Student: How does a binder cover a greasy helix face while accommodating the polar side chains around its rim? That is the problem posed by this site on a putative pterin-4-alpha-carbinolamine dehydratase from Bacteroidota.

The target sequence is: MKIYDKTTAQSLLAELKDWIFENDGIEKKFEFKNFNQALAFIVQVGLLAETKNHHPELYNIYNKVSIRLSTHDAKGVTDKDFDLAKAIEKLF

The starting minibinder, 67 residues long, is: SVDARKVVQFADAAETALNRISGKVPISDRTKRLFKDQIQFFYDNPDKLTLRQAHRILMEFLRRFSQ

Co-folded model of the target and the binder:
């Protein structure tokens, strides 16, 4: 398991659209046409995360979804966070 | 009531999303059963929940069972 400092994580985020490093995690906000599309995304993200045994922080208000990834036992961002972020992008 | 119909539509959307992701990644039978049980709770009790309550319940479920 690779643990990344802020500088390394930000360099890797350059390959992901609109993900930011904040508070020892990486985060992206998604916006959908309506609530049902946002809900469908959240359900798929939650179930995808289950297959990877890695939990995102999921927040939803109407058509907006915020996903924050961090590795609690590493107290930071790891390759697990980036792997899940890449998989989430394929659902979007 | 308007809330009951919205709760049923919410349950439909969640079930559809389960079906879509199940075709893309292997979801364990246990996880599918627990998620389907939660969806069935919404179908069985649409007049006993607001949409906000149903949403909160599902978000908490997803947070606890994504392991």
């Amino acid at each position: 398991m690779k643990i990344y400092d802020k500088t390394t994580a930000q360099s890797l985020l350059a390959e992901l659209k609109d993900w930011i490093f904040e508070n020892d995690g990486i985060e992206k906000k998604f916006e959908f046409k309506n609530f049902n599309q946002a809900l469908a995304f959240i359900v798929q993200v939650g179930l995808l995360a289950e297959t990877k045994n890695h939990h995102p922080e999921l927040y939803n208000i109407y058509n907006k979804v915020s996903i924050r990834l961090s590795t609690h036992d590493a107290k930071g961002v790891t390759d697990k966070d980036f792997d899940l972020a890449k998989a989430i992008e394929k659902l979007f | 009531s308007v809330d009951a119909r919205k709760v049923v539509q919410f349950a439909d959307a969640a079930e559809t999303a389960l079906n879509r992701i199940s075709g893309k990644v292997p979801i364990s039978d246990r996880t599918k059963r627990l998620f389907k049980d939660q969806i069935q709770f919404f179908y069985d009790n649409p007049d006993k929940l607001t949409l906000r309550q149903a949403h909160r319940i599902l978000m908490e479920f997803l947070r606890r069972f994504s392991q």

Tutor: Every structure and binding outcome here is computed, and none is measured. In the starting model, three binder helices gather around target L39, I42, V43 and L47, with target Q44, E50, H55 and N60 at the edges. Mutations always refer to the binder, and each step modifies the parent, meaning the best design so far.

Student: Does binding survive F10D/R20P intact?

Tutor: No, it is predicted to weaken sharply, with no reliable docking. In the parent's first helix, F10 rests against target F35 and L39, and binder R20 lies along target Q44. Aspartate puts charge on a hydrophobic patch, while proline can disrupt the helix. Either could be responsible.

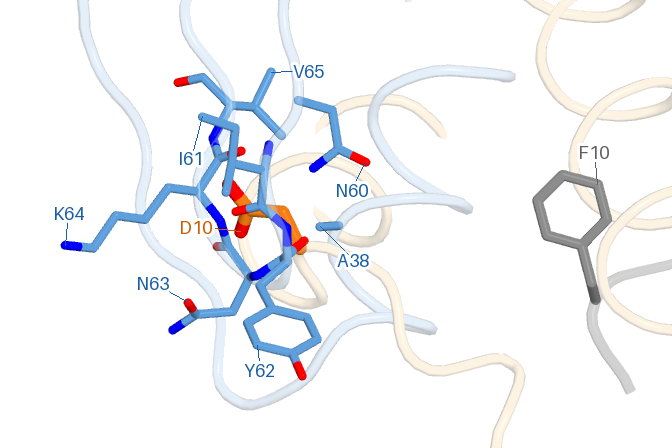
F10D is overlaid on the parent's pose near target A38, N60 and Y62, with the old side chain gray, the new one orange and target residues blue. Each close-up shows one of several predicted models, with close polar atoms joined by dashes; the text follows the consensus of the predictions, so the two can differ.

Student: How does A14H/L58V change binding?

Tutor: It severely erodes predicted binding. Binder A14 in helix 1 and L58 in helix 3 both graze target L39 and V43, and the variant has no dependable placement. Histidine may crowd that space, while valine shortens the reach and suits a helix less well.

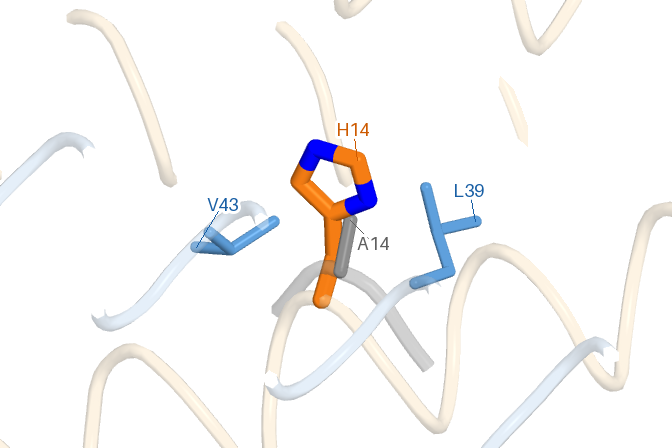
A14H is shown with target L39 and V43.

Student: What would you expect from T31N/L62V?

Tutor: Expect much weaker binding, with the docking uncertain. Binder L62 sits against target I42 and V43, whereas T31 in the binder's second helix only skims target L47 and E50. Valine may fall short of the hydrophobic surface, though asparagine could contribute too.

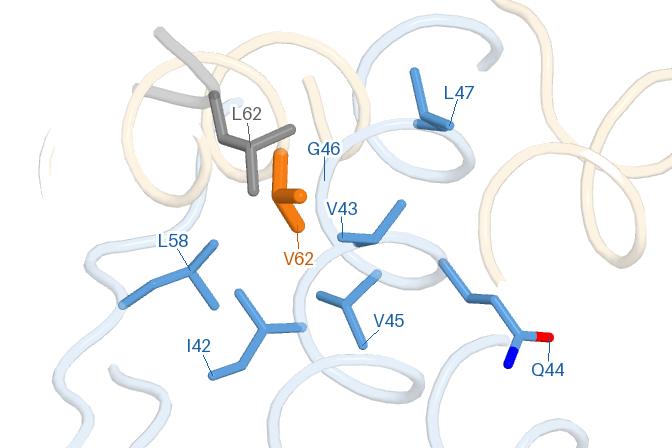
L62V is overlaid on the parent's pose beside target I42 and V43.

Student: Is F10V/A14Q a poorer binder than the parent?

Tutor: Yes, far poorer in the prediction, which settles on no clear arrangement. Valine probably covers less of target F35 and L39 than the binder's phenylalanine does, and glutamine brings a long polar group toward target L39 and V43.

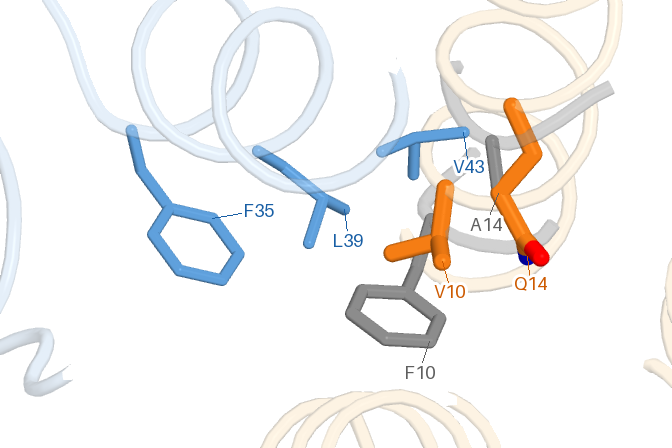
F10V/A14Q appears with target F35, L39 and V43.

Student: Is L62R/F65M favourable or unfavourable?

Tutor: Strongly unfavourable, as modelled, and no trustworthy complex emerges. Arginine introduces charge where binder L62 meets target I42 and V43, a plausible penalty. Further along helix 3, binder F65 only brushes target E50, but its replacement cannot be judged separately.

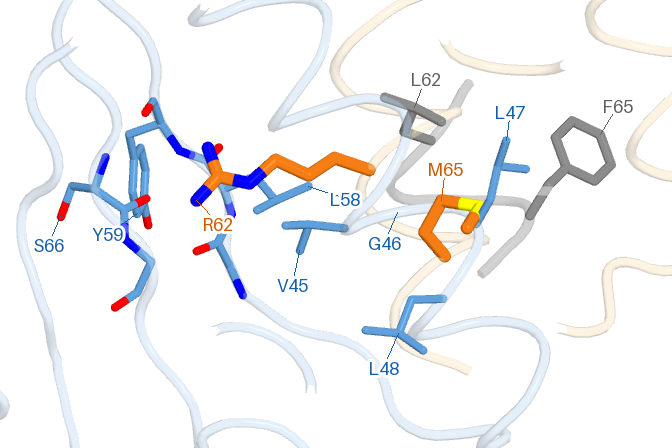
L62R/F65M is overlaid on the parent's pose near target G46, L47 and L58.

Student: Assume L18G/I27M/H55F is introduced. Is binding predicted to drop?

Tutor: Yes, steeply, leaving the binder's placement unresolved. Binder L18 and loop residue I27 both contact target L47, while binder H55 touches target F35 and hydrogen-bonds to target N60. Glycine removes a hydrophobic side chain, methionine adds flexibility, and phenylalanine cannot supply histidine's hydrogen bond. All three may cost something.

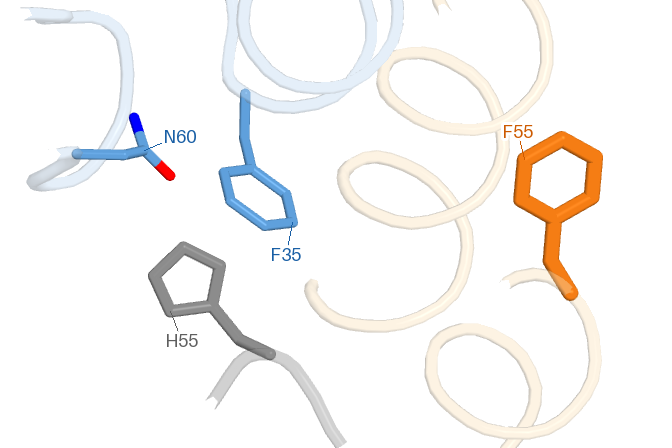
H55F is overlaid on the parent's pose with target F35 and N60.

Student: Does binding survive A17S/I27R/L51Y intact?

Tutor: No, predicted binding weakens greatly, without a credible docked structure. In the parent, A17 faces target A40 and V43, binder I27 meets target L47, and binder L51 in helix 3 meets target F35. Each mutation adds size and polarity at a nonpolar contact, which may explain the loss.

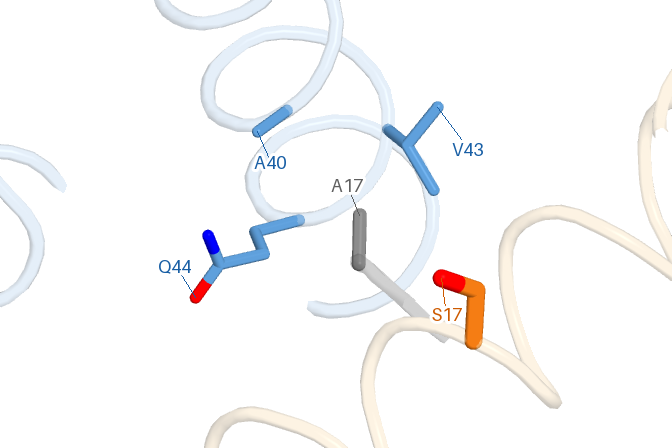
A17S is overlaid on the parent's pose beside target A40, V43 and Q44.

Student: What does I21H/L58V/S66F do to binding?

Tutor: It erodes computed binding badly, and the new contacts are uncertain. Binder I21 nestles among target Q44, L47 and L91, where histidine may be too polar. Binder S66, in the tail, makes a backbone hydrogen bond to target H55 that a bulky ring might displace. The binder's L58 is also shortened again.

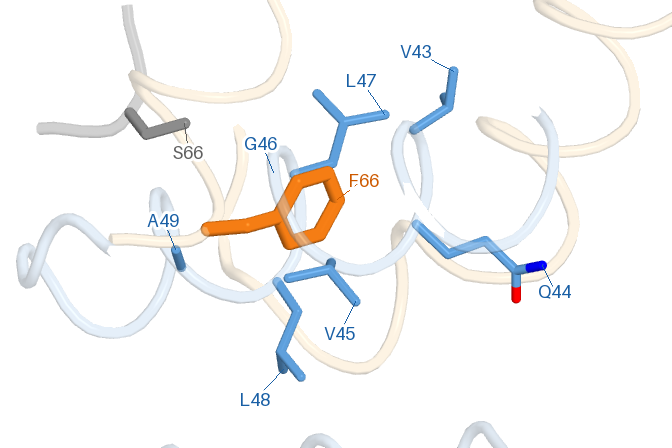
S66F is overlaid on the parent's pose near target G46, L47 and A49.

Student: What should I expect from A14V/S66A?

Tutor: Probably much weaker binding, as the model loses a definite orientation. Valine may be too wide beside target L39 and V43. Alanine could in principle retain the backbone bond to target H55, so the old contacts do not fully explain so large a loss.

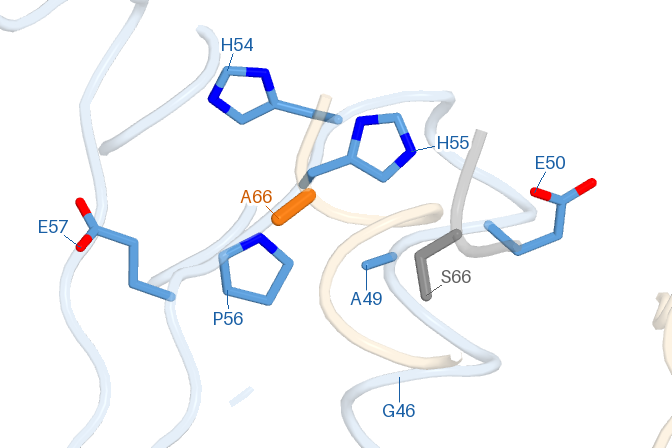
S66A is overlaid on the parent's pose near target A49, E50 and H55.

Student: Is L18M/T31W/S66H a poorer binder than the parent?

Tutor: Yes, it is predicted to be much poorer, with no convincing fit. Methionine alters a contact with target L47, tryptophan adds bulk near target L47 and E50, and histidine enlarges the residue beside target H55. Crowding is one possible cause.

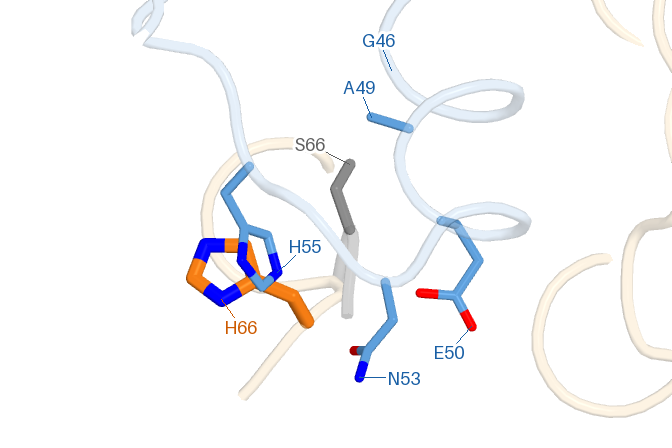
S66H is overlaid on the parent's pose near target E50, N53 and H55.

Student: Would you call F10L/F65L favourable or unfavourable?

Tutor: Unfavourable in the prediction, though less drastically. Binder L10 keeps contact with target L39 but loses target F35, and binder L65 lightly touches target L47 and E50. Elsewhere, binder L58 gains contact with target L39, and the backbone of binder S66 bonds to target E50. Those gains apparently fail to compensate.

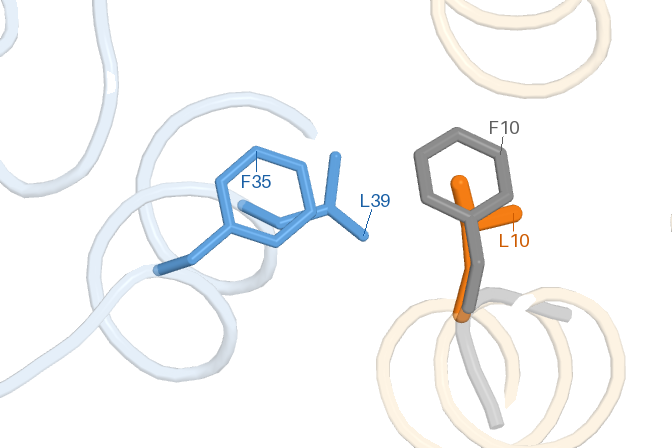
F10L is shown with target F35 and L39.

Student: With L18Y/T31I, is binding predicted to drop?

Tutor: Yes, a long way, and no reliable interface remains. Both binder positions lie near target L47. Tyrosine may be too bulky to replace leucine there, and isoleucine removes a hydroxyl near target E50. The starting design remains the parent.

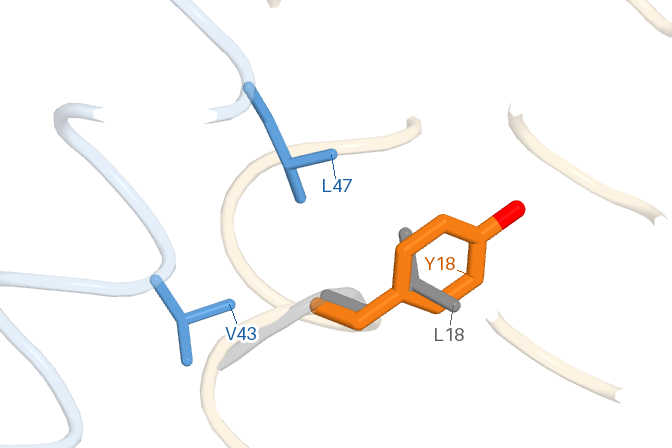
L18Y appears beside target V43 and L47.

Student: Does binding survive A17G/R20E intact?

Tutor: Yes, and it is predicted to improve greatly, making this the new parent. Binder G17 only skims target A40, V43 and Q44, while binder E20 hydrogen-bonds to target Q44, which arginine simply leans against. Binder A13 gains contact with target N36 and L39, although binder L62 loses target V43. Removing a methyl may let helix 1 settle closer, but neither mutation is isolated.

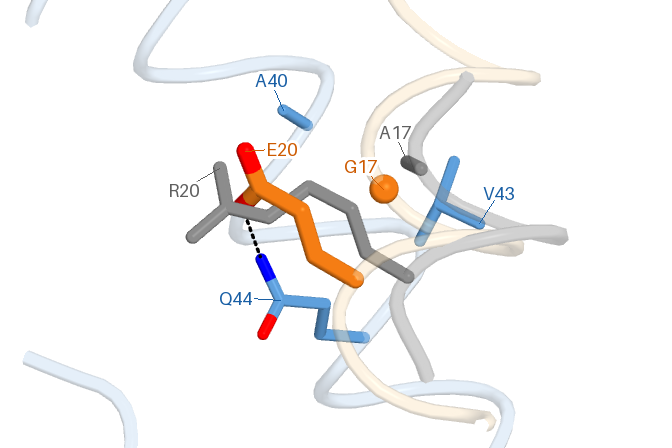
A17G/R20E is shown with target A40, V43 and Q44.

Student: How does F10W/G17Q/L18Y affect binding?

Tutor: It erodes modelled binding heavily and leaves the docking undefined. All three mutations enlarge the contact face of helix 1, opposite target F35, V43 and L47 respectively. Together they may hold that helix away from the target.

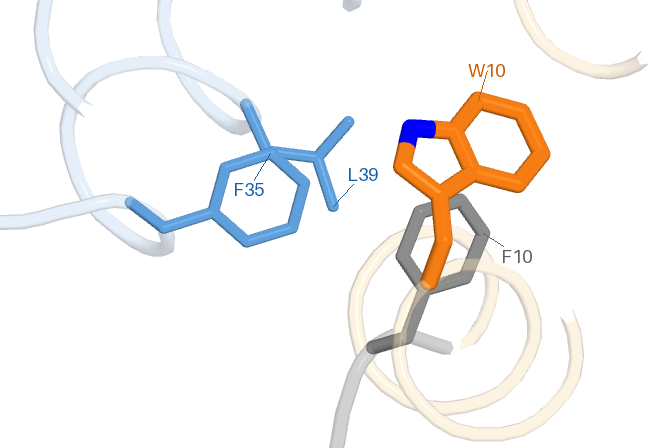
F10W appears with target F35 and L39.

Student: What would you expect from E20R/F65L?

Tutor: Expect stronger binding, and this becomes the parent. Binder R20 trades the hydrogen bond for packing against target Q44. Binder L65 settles against target E50, where the parent's phenylalanine has no steady contact, and binder L62 regains target V43. Leucine may seat helix 3 better, though arginine's share is unknown.

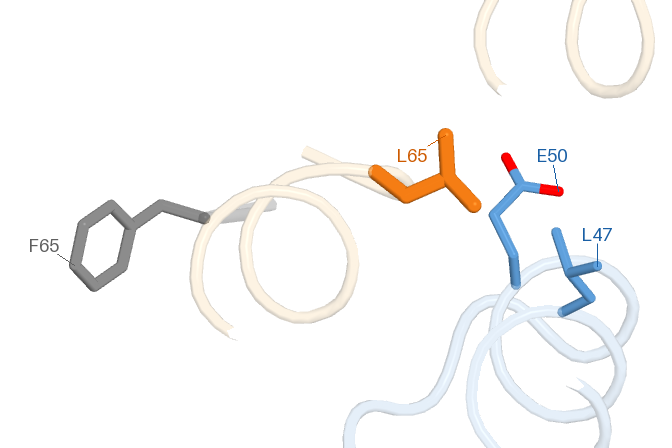
F65L is shown near target L47 and E50, with the old binder overlaid on the new pose.

Student: Is P26N/M59T/S66H a poorer binder than this parent?

Tutor: Yes, far poorer by prediction. Binder M59 reaches target I42 and L58, whereas threonine makes no lasting contact. Binder L62 shifts from target I42 and V43 to target L47, and binder H55 loses its packing against target N60. Binder H66 does touch target A49, E50 and H55, hydrogen-bonding to the last, and binder loop position 26 still just grazes target T51. Lost packing along helix 3 seems to outweigh the tail's gains.

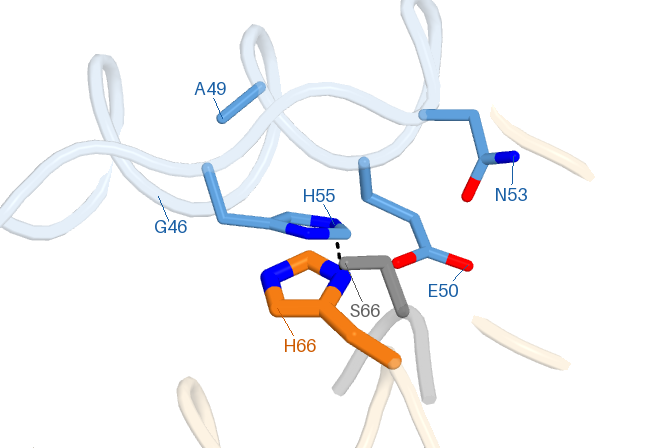
S66H is shown with target A49, E50 and H55.

Student: Is D3E/F10L/R20E favourable or unfavourable?

Tutor: Favourable, as computed, so it becomes the parent. Binder E20 both lies against target Q44 and hydrogen-bonds to it. Binder L10 keeps target L39 but gives up target F35, and binder position 3 has no steady contact before or after. Target H55 gains a backbone bond from binder R63 and contact with binder Q67. These additions may offset the lost aromatic contact.

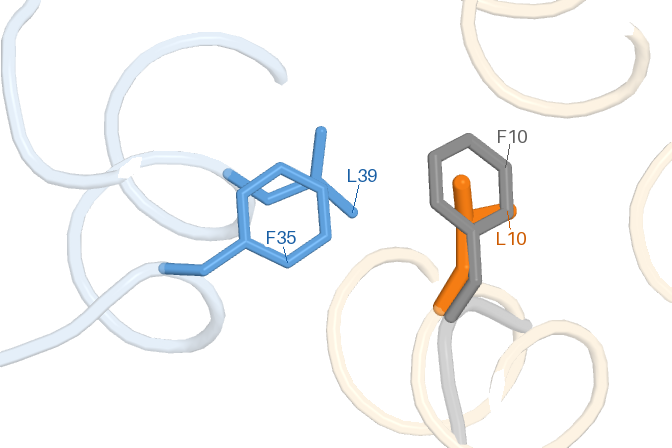
F10L appears beside target F35 and L39.

Student: Suppose I27T/F35W/Q67Y is introduced. Is binding predicted to drop?

Tutor: Yes, sharply, with no dependable bound arrangement. Threonine offers target L47 less hydrophobic surface than binder I27 does. Tryptophan may overfill the space where binder F35, in helix 2, meets target V43, and tyrosine changes the tail beside target H55.

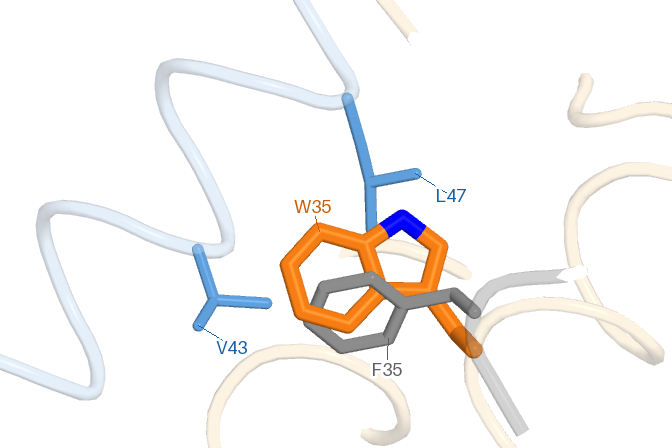
F35W is shown with target V43 and L47.

Student: Which design ranks best overall?

Tutor: The one carrying D3E/F10L/A17G/R20E/F65L, predicted to bind far better than the start, with a confidently modelled interface. It includes F10L/F65L, a pair that is unfavourable in the starting design, so context appears to matter.

Its sequence is: SVEARKVVQLADAAETGLNEISGKVPISDRTKRLFKDQIQFFYDNPDKLTLRQAHRILMEFLRRLSQ

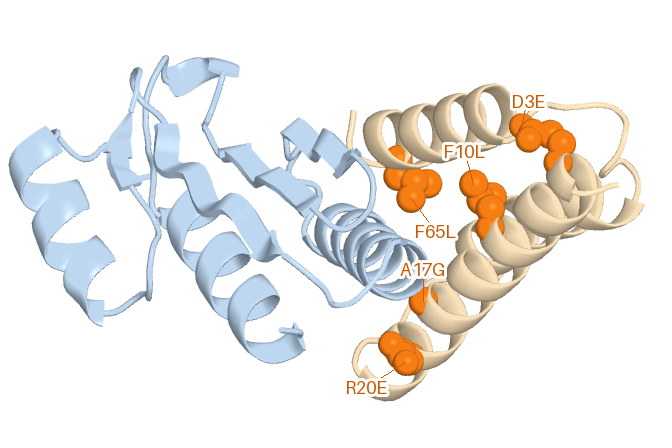
The final complex shows the target in pale blue and the binder in pale orange, with side chains that differ from the start as orange spheres.

Student: What does this target want from a binder?

Tutor: The predictions favour a continuous hydrophobic face. Binder L10, A13 and L58 cover target L39. Binder L18, I21, I27 and L65 surround target L47, and binder F35, M59 and L62 cover target I42 and V43 between them. Small residues are favoured at binder positions 14 and 17, with alanine and glycine in the best design.

At the rim, they favour polar partners: binder E20 for target Q44, although arginine also serves, binder T31 for target E50, and binder H55 for target N60. Binder R63 and S66 hydrogen-bond to target H55, and R63 also reaches the backbone of target L58.

They disfavour charge on the hydrophobic face, proline or extra bulk along helix 1, shorter side chains at binder positions 58, 59 and 62, and rings at position 66. Because every step combines mutations, these preferences are inferences from groups of changes.